The target, a DUF2141 domain-containing protein from Alteromonadales: MNKLQGLMFASMTLMATAAVADEGHELTVVVTGVSSAEGNIRAVLCQEDEQFPNVCEIRQVVPAAEGTVKIVFPDIPAGEYAFAAFHDANDDQRLNFSQNGMPAEGLIFSQDAMGRMGPPNFQDSAFELTDDQRILAAARYFE

The starting design, an 80-residue minibinder: QEVSYEELSPEQRRLYNGIGFAVAFNPPDATKEEFKEFKKRMEKLAKNLEVLRAVFEALQEGKSLAEVIELIKELEKKYQ

Predicted complex (target, then binder):
């Protein structure tokens, strides 16, 4: 009646130790197709239980460059994430829109996800981080 | 988002998409409950151009998601 407890506790302890954030990984997002060096790229890295992409704790802002921009997130625990960013060319910290309602600034989502009527959801953008990792994401500009 | 893309005009599609991106990136301090309520209320009026224009303009003026939800409630009285 107490023969099972030792084996199960040992297994659970080992798994918990391996999953702790002290094995944080480096994620590099390689953003391609950036149209100009004006302003900044404002990015978030979100977990499923956050409100992707509006408010996520992990954020980066990097200077824009024409073509390719690398965005590095250090010390990220293993898990499922979604990445979103916009090219804030006028550096006003807001996504701007044309008069007809189209986004006027470049948008970037992991998995190159794109919603049909608005932004993609977390699940369409999600990727698994299991080690130091590089992902590609293309900037998309509207008219 | 339960609205069929094929049922929308080009202007409705642009505004609906623009509202979605504006809500996703711009409102400060929005809550999960506010996003859920906004989505539910917008689905009732998603084809109404006056509603779409009013909501989009409010978001461009920097209104919070709570303020936009109150705007939709007022518009609902007009269109039931």
């Amino acid at each position: 009646m107490n023969k099972l407890q030792g084996l199960m506790f040992a297994s659970m302890t080992l798994m918990a130790t391996a999953a702790v954030a002290d094995e944080g990984h480096e994620l590099t997002v390689v953003v391609t197709g950036v149209s100009s060096a004006e302003g900044n790229i404002r990015a978030v890295l979100c977990q499923e239980d956050e409100q992707f992409p509006n408010v996520c704790e992990i954020r980066q802002v990097v200077p824009a460059a024409e073509g390719t921009v690398k965005i590095v997130f250090p010390d990220i625990p293993a898990g499922e994430y979604a990445f979103a960013a916009f090219h804030d060319a006028n550096d006003d910290q807001r996504l701007n829109f044309s008069q007809n309602g189209m986004p006027a600034e470049g948008l970037i989502f992991s998995q190159d996800a794109m919603g049909r009527m608005g932004p993609p959801n977390f699940q369409d953008s999600a990727f698994e981080l299991t080690d130091d990792q590089r992902i590609l994401a293309a900037a998309r500009y509207f008219e | 988002q339960e609205v069929s893309y094929e049922e929308l005009s080009p202007e409705q599609r642009r505004l609906y998409n623009g509202i979605g991106f504006a809500v996703a990136f711009n409102p400060p301090d929005a809550t999960k409950e506010e996003f859920k309520e906004f989505k539910k209320r917008m689905e009732k009026l998603a084809k109404n151009l006056e509603v779409l224009r009013a909501v989009f303009e409010a978001l461009q003026e920097g209104k919070s998601l709570a303020e936009v939800i109150e705007l939709i409630k007022e518009l609902e009285k007009k269109y039931q």

The site was a largely hydrophobic patch of the target, with strand residues such as F86, L107 and F109 among loops carrying P53, N54, R94 to P103 and M114 to P119. The binder laid its first helix across it. All structures and outcomes here come from a structural model, so they are plausible predictions that have not been measured. Each variant was made by swapping binder residues in the running best, initially the starting design.

The first variant was Q1E+K32F. Q1 had no steady target contact, and K32, in helix 2, grazed the target's Q51. The pair was predicted to bind worse and was dropped. F32 packed against Q51 while E1 stayed free, so the contacts did not explain the decline.

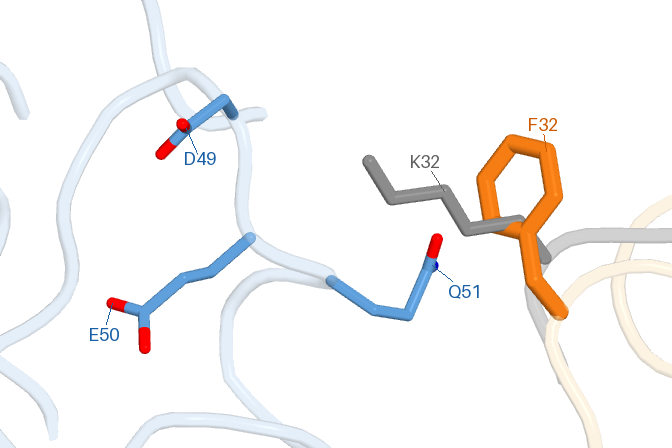
K32F near target D49, E50 and Q51, with the old side chain gray, the new one orange and target residues blue. The close-ups each come from a single predicted structure, whose polar contacts are dashed; a bond that most other predictions lack is treated as absent in the text.

Q1R+G18P+F35L+Q60M touched several parts of the binder. Q1 and F35 lacked steady contacts, G18 in helix 1 brushed target F97 and G101, and Q60 in helix 3 rested on F97. Computed binding fell sharply, and the model could not place the binder reliably. A proline in mid-helix was a natural suspect, though any of the swaps could have contributed.

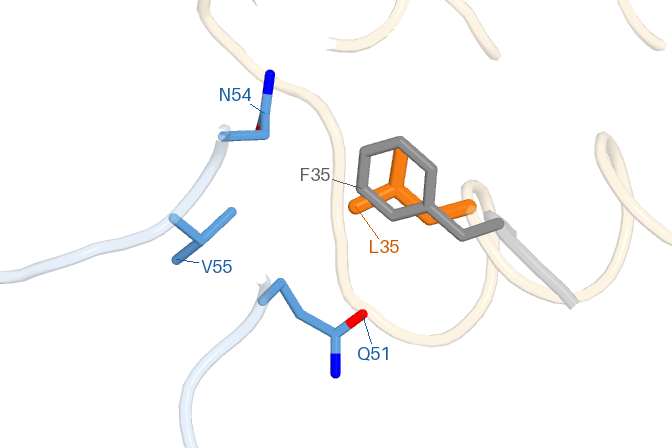
F35L beside target Q51, N54 and V55.

In F25L+A30R, the helix 1 residue F25 had sat against target P53, F86, L95, L107 and F109, while loop residue A30 had no lasting contact. This variant was predicted to bind far worse, with no dependable pose. Leucine may have been too small to fill that hydrophobic pocket, but A30R was not tested separately.

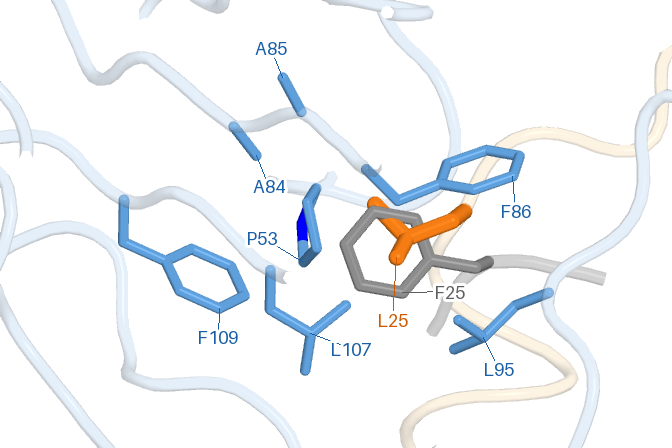
F25L among target P53, A84, A85, F86, L95, L107 and F109.

Y16I+L59W replaced a helix 1 tyrosine lying on target M117 and a helix 3 leucine just reaching target R94. It underperformed in silico and was set aside. I16 still met M117, W59 made a backbone hydrogen bond to R94, and binder R14 gained one to the target's N100 backbone. Isoleucine's modest helix propensity or tryptophan's bulk might have outweighed those gains.

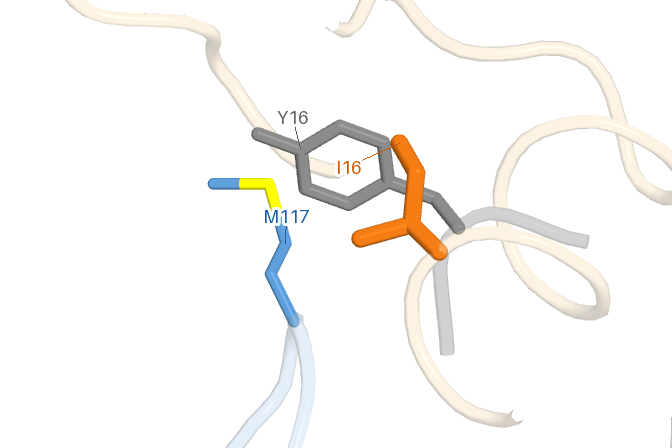
Y16I next to target M117.

Y16M+F21M exchanged two aromatics in helix 1. Y16 had touched target M117, and F21 had covered F97, P103, L107, F109, G118 and P119. Computed binding went up, making this the running best. M16 kept M117, M21 let go of P103 and F109, and binder R14 gained a hydrogen bond to the target's N100 backbone. Flexible methionines may have let the helix settle more comfortably, although neither swap could be credited alone.

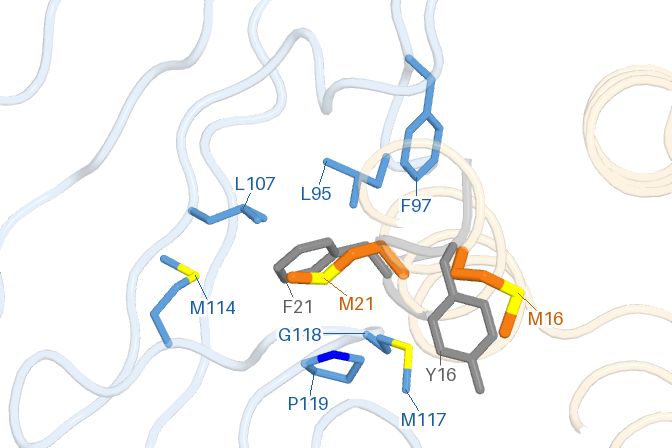
F21M and Y16M with target L95, F97, L107, M114, M117, G118 and P119.

E6D shortened a residue in the N-terminal loop that formed a salt bridge with target R116. The swap was predicted to be tolerated, with no real gain, so E6 stayed. D6 only skimmed R116, and binder Q60 lost contact with target F97. Apparently neither interaction contributed much.

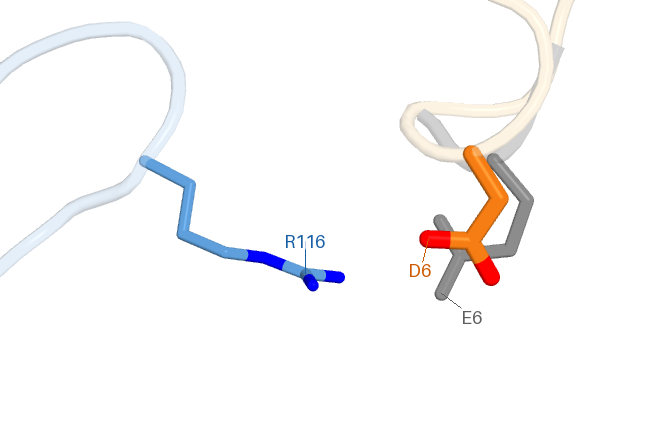
E6D opposite target R116.

R14F removed a helix 1 arginine that lay along target N100 and M102 and hydrogen-bonded to the N100 backbone. The change was expected to hurt and was not kept. F14 made only glancing contact with N100 and G101, suggesting that the rigid ring replaced neither the hydrogen bond nor the packing on M102.

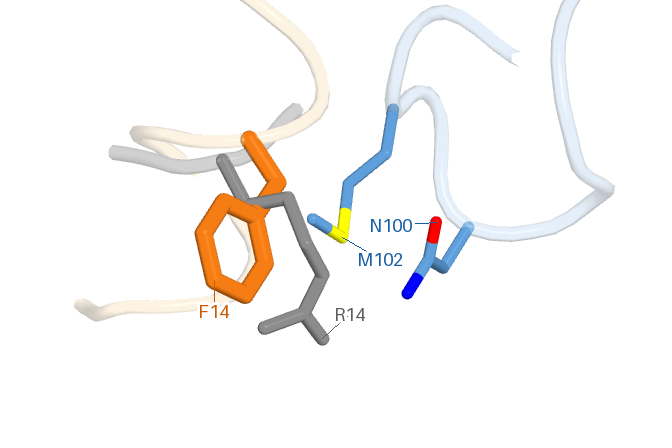
R14F beside target N100 and M102.

Next came Y5W+L15I+G18K+A24K. Y5 had leaned on target R116 and M117, L15 had grazed N100, and G18 had grazed F97 and G101. A24 had nestled against P53 and P119, its backbone hydrogen-bonded to N54. The variant badly underperformed in silico, leaving its pose uncertain. Long, charged lysines probably crowded the close-fitting positions 18 and 24, though the blame could not be divided.

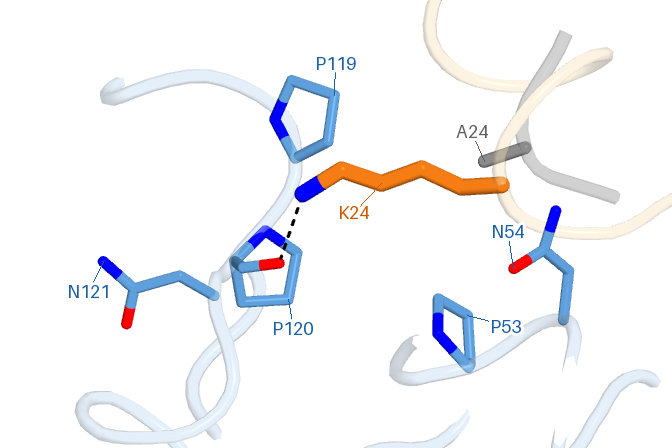
A24K near target P53, N54, P119, P120 and N121.

L8M altered a loop residue in faint contact with target M117. Computed binding held about level, and L8 remained. M8 did pack against M117, but extra contact at this edge seemed to add little.

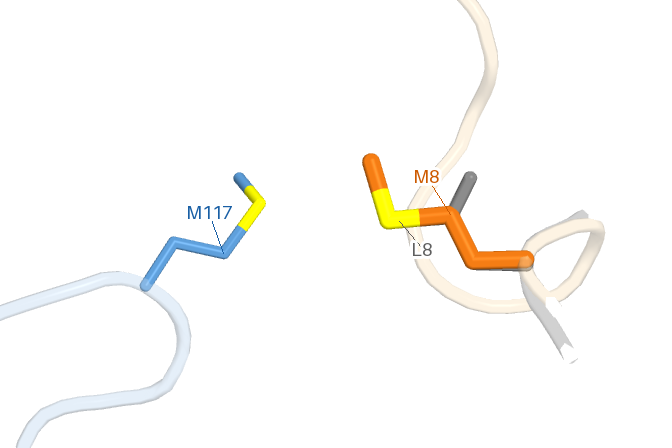
L8M alongside target M117.

G18F put a ring where glycine had lightly touched target F97 and G101. On its own, it was predicted to be severely damaging. F18 contacted F97, G101, M102 and P103, but binder R14 lost its hold on target N100, and binder M21 lost F97. The ring likely acted as a wedge, displacing its neighbors. That also fitted the steep declines of the variants containing G18P and G18K.

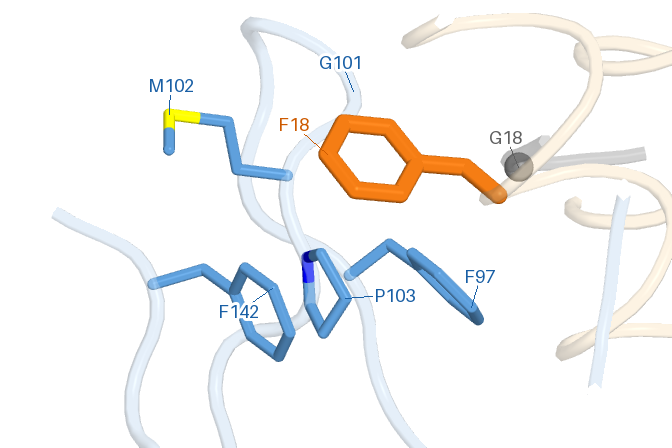
G18F among target F97, G101, M102, P103 and F142.

R13H+L59N changed two lightly engaged residues: R13 in helix 1 brushed target R116, and L59 brushed R94. Computed binding went down, so the running best stood. H13 hydrogen-bonded to the R116 backbone and N59's backbone bonded to R94, while binder E6 lost its salt bridge. Since E6D had shed that bridge harmlessly, a weakening of helix 3 by asparagine was perhaps the likelier cause.

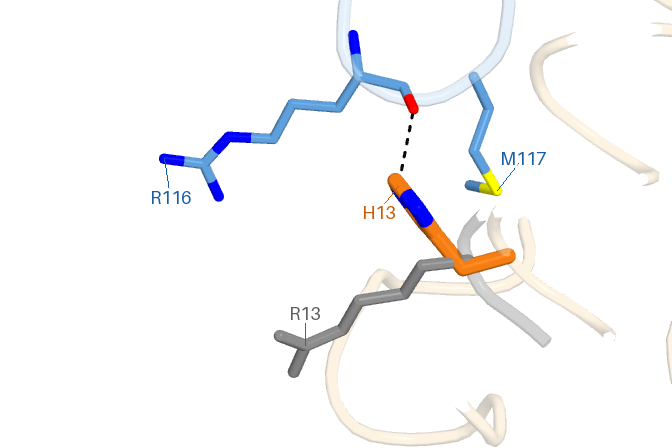
R13H near target R116 and M117.

M16Y+N26D restored the tyrosine facing target M117 and altered N26, at the end of helix 1, which lay against target R94 and L95 and hydrogen-bonded to the L95 backbone. The pair was predicted to bind much worse, and no trustworthy pose emerged. Y16 had been compatible with the starting design, so suspicion fell mainly on D26. Aspartate cannot donate a side-chain hydrogen bond to a backbone carbonyl as asparagine can, and the nearby positive charge of R94 evidently did not rescue the variant.

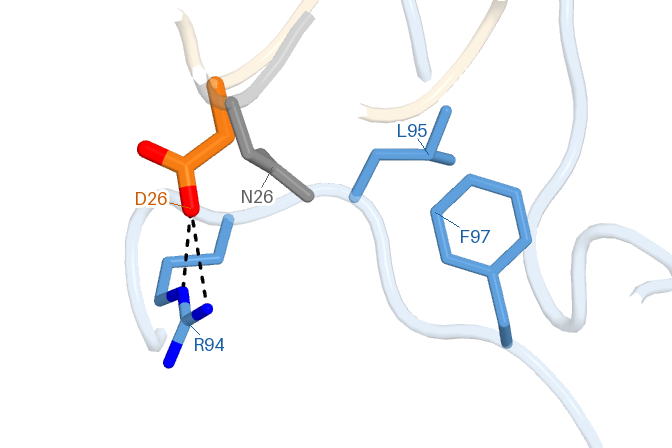
N26D with target R94, L95 and F97.

Y5F took the hydroxyl off the ring resting on target R116 and M117. It was expected neither to help nor to hurt, and Y5 was retained. F5 kept both contacts, implying that the hydroxyl was dispensable.

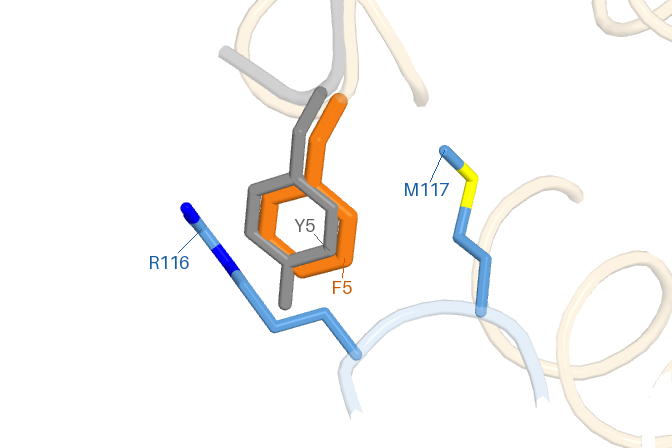
Y5F against target R116 and M117.

R14P+L59Y again replaced the arginine on target N100 and M102 and the leucine near R94. It performed about equally in silico and was not adopted. P14 kept M102, Y59 still only grazed R94, and the binder's L8, L15 and F56 picked up target M117, N100 and Q99, respectively. These contacts may have offset the lost hydrogen bond. Proline is also easier to accommodate near the start of a helix than in its middle.

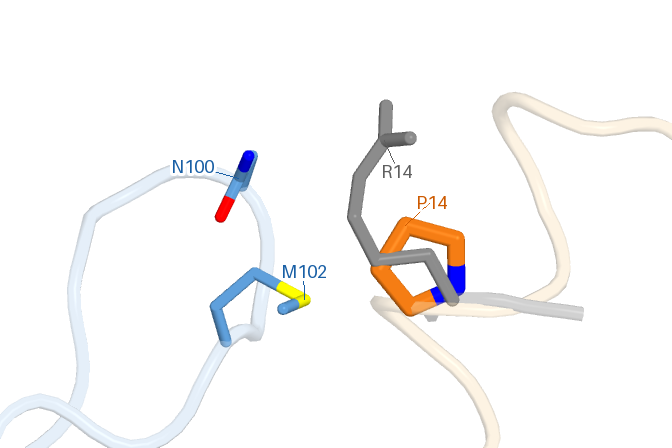
R14P beside target N100 and M102.

N17F replaced a polar helix 1 residue that touched target R116 and hydrogen-bonded to the G118 backbone. The swap was predicted to be advantageous and became part of the running best. F17 reached M102, P103, M114, M117, G118 and F142, and binder M21 regained target P103, though binder R14 lost its contact and hydrogen bond with N100. The ring appeared to fill a hydrophobic hollow, which was worth more than the polar interactions it cost.

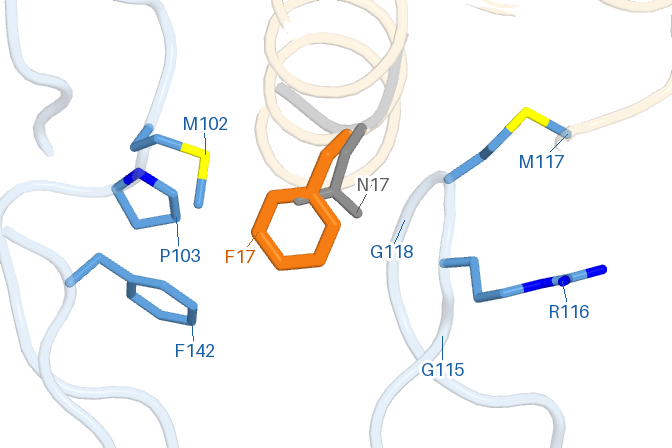
N17F among target M102, P103, G115, R116, M117, G118 and F142.

P27Q+A30G+K40E+L75F changed two residues in the loop after helix 1 and one each in helices 2 and 4. Only P27 had a steady target contact, with N54. The variant outperformed the running best in silico and replaced it. Q27 and G30 grazed target V55, while E40 and F75 had no steady contact. Binder V23 gained a backbone hydrogen bond to target N54, and binder F25 traded P53 for the strand residues A84 and A85. A more flexible loop may have let the helix end sit deeper, but no swap was isolated.

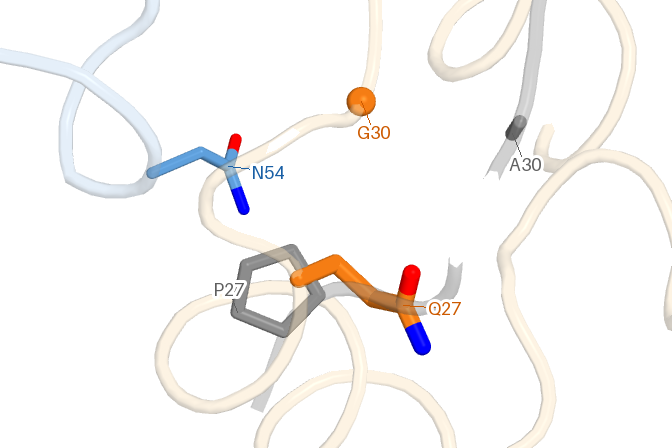
P27Q and A30G near target N54.

The best design overall carried Y16M+N17F+F21M+P27Q+A30G+K40E+L75F and was predicted to bind far better than the start, with a confidently modelled interface.

Its sequence: QEVSYEELSPEQRRLMFGIGMAVAFNQPDGTKEEFKEFKERMEKLAKNLEVLRAVFEALQEGKSLAEVIELIKEFEKKYQ

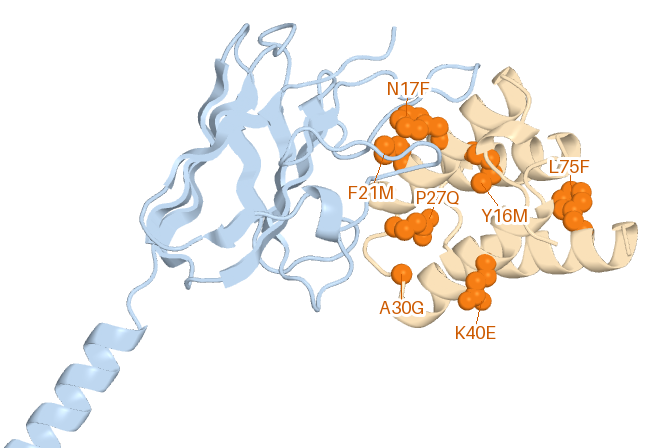
The final complex, with the target pale blue, the binder pale orange and side chains that differ from the start as orange spheres.

For this target, the predictions favored a helix presenting hydrophobic side chains at binder positions 17, 21 and 25. Phenylalanine suited 17, among target M102, P103, M114, M117 and F142, and was the only single swap expected to help. Methionine at 21, over target F97, L107 and F109, was favored together with methionine at 16. Phenylalanine at 25 filled the pocket around target F86 and L95. Polar anchors lay beside this core: binder N26 bonded to the target's L95 backbone, and the backbone of binder V23 and A24 bonded to target N54.

The models argued against bulk at binder position 18, where glycine was preferred, and against phenylalanine at 14. Less directly, they warned against lysine at 24, leucine at 25 and aspartate at 26. Positions 5, 6 and 8 accepted conservative swaps with little predicted effect. Added contacts alone were a poor guide: computed binding seemed to benefit most when a side chain filled existing space without pushing its neighbors off the target.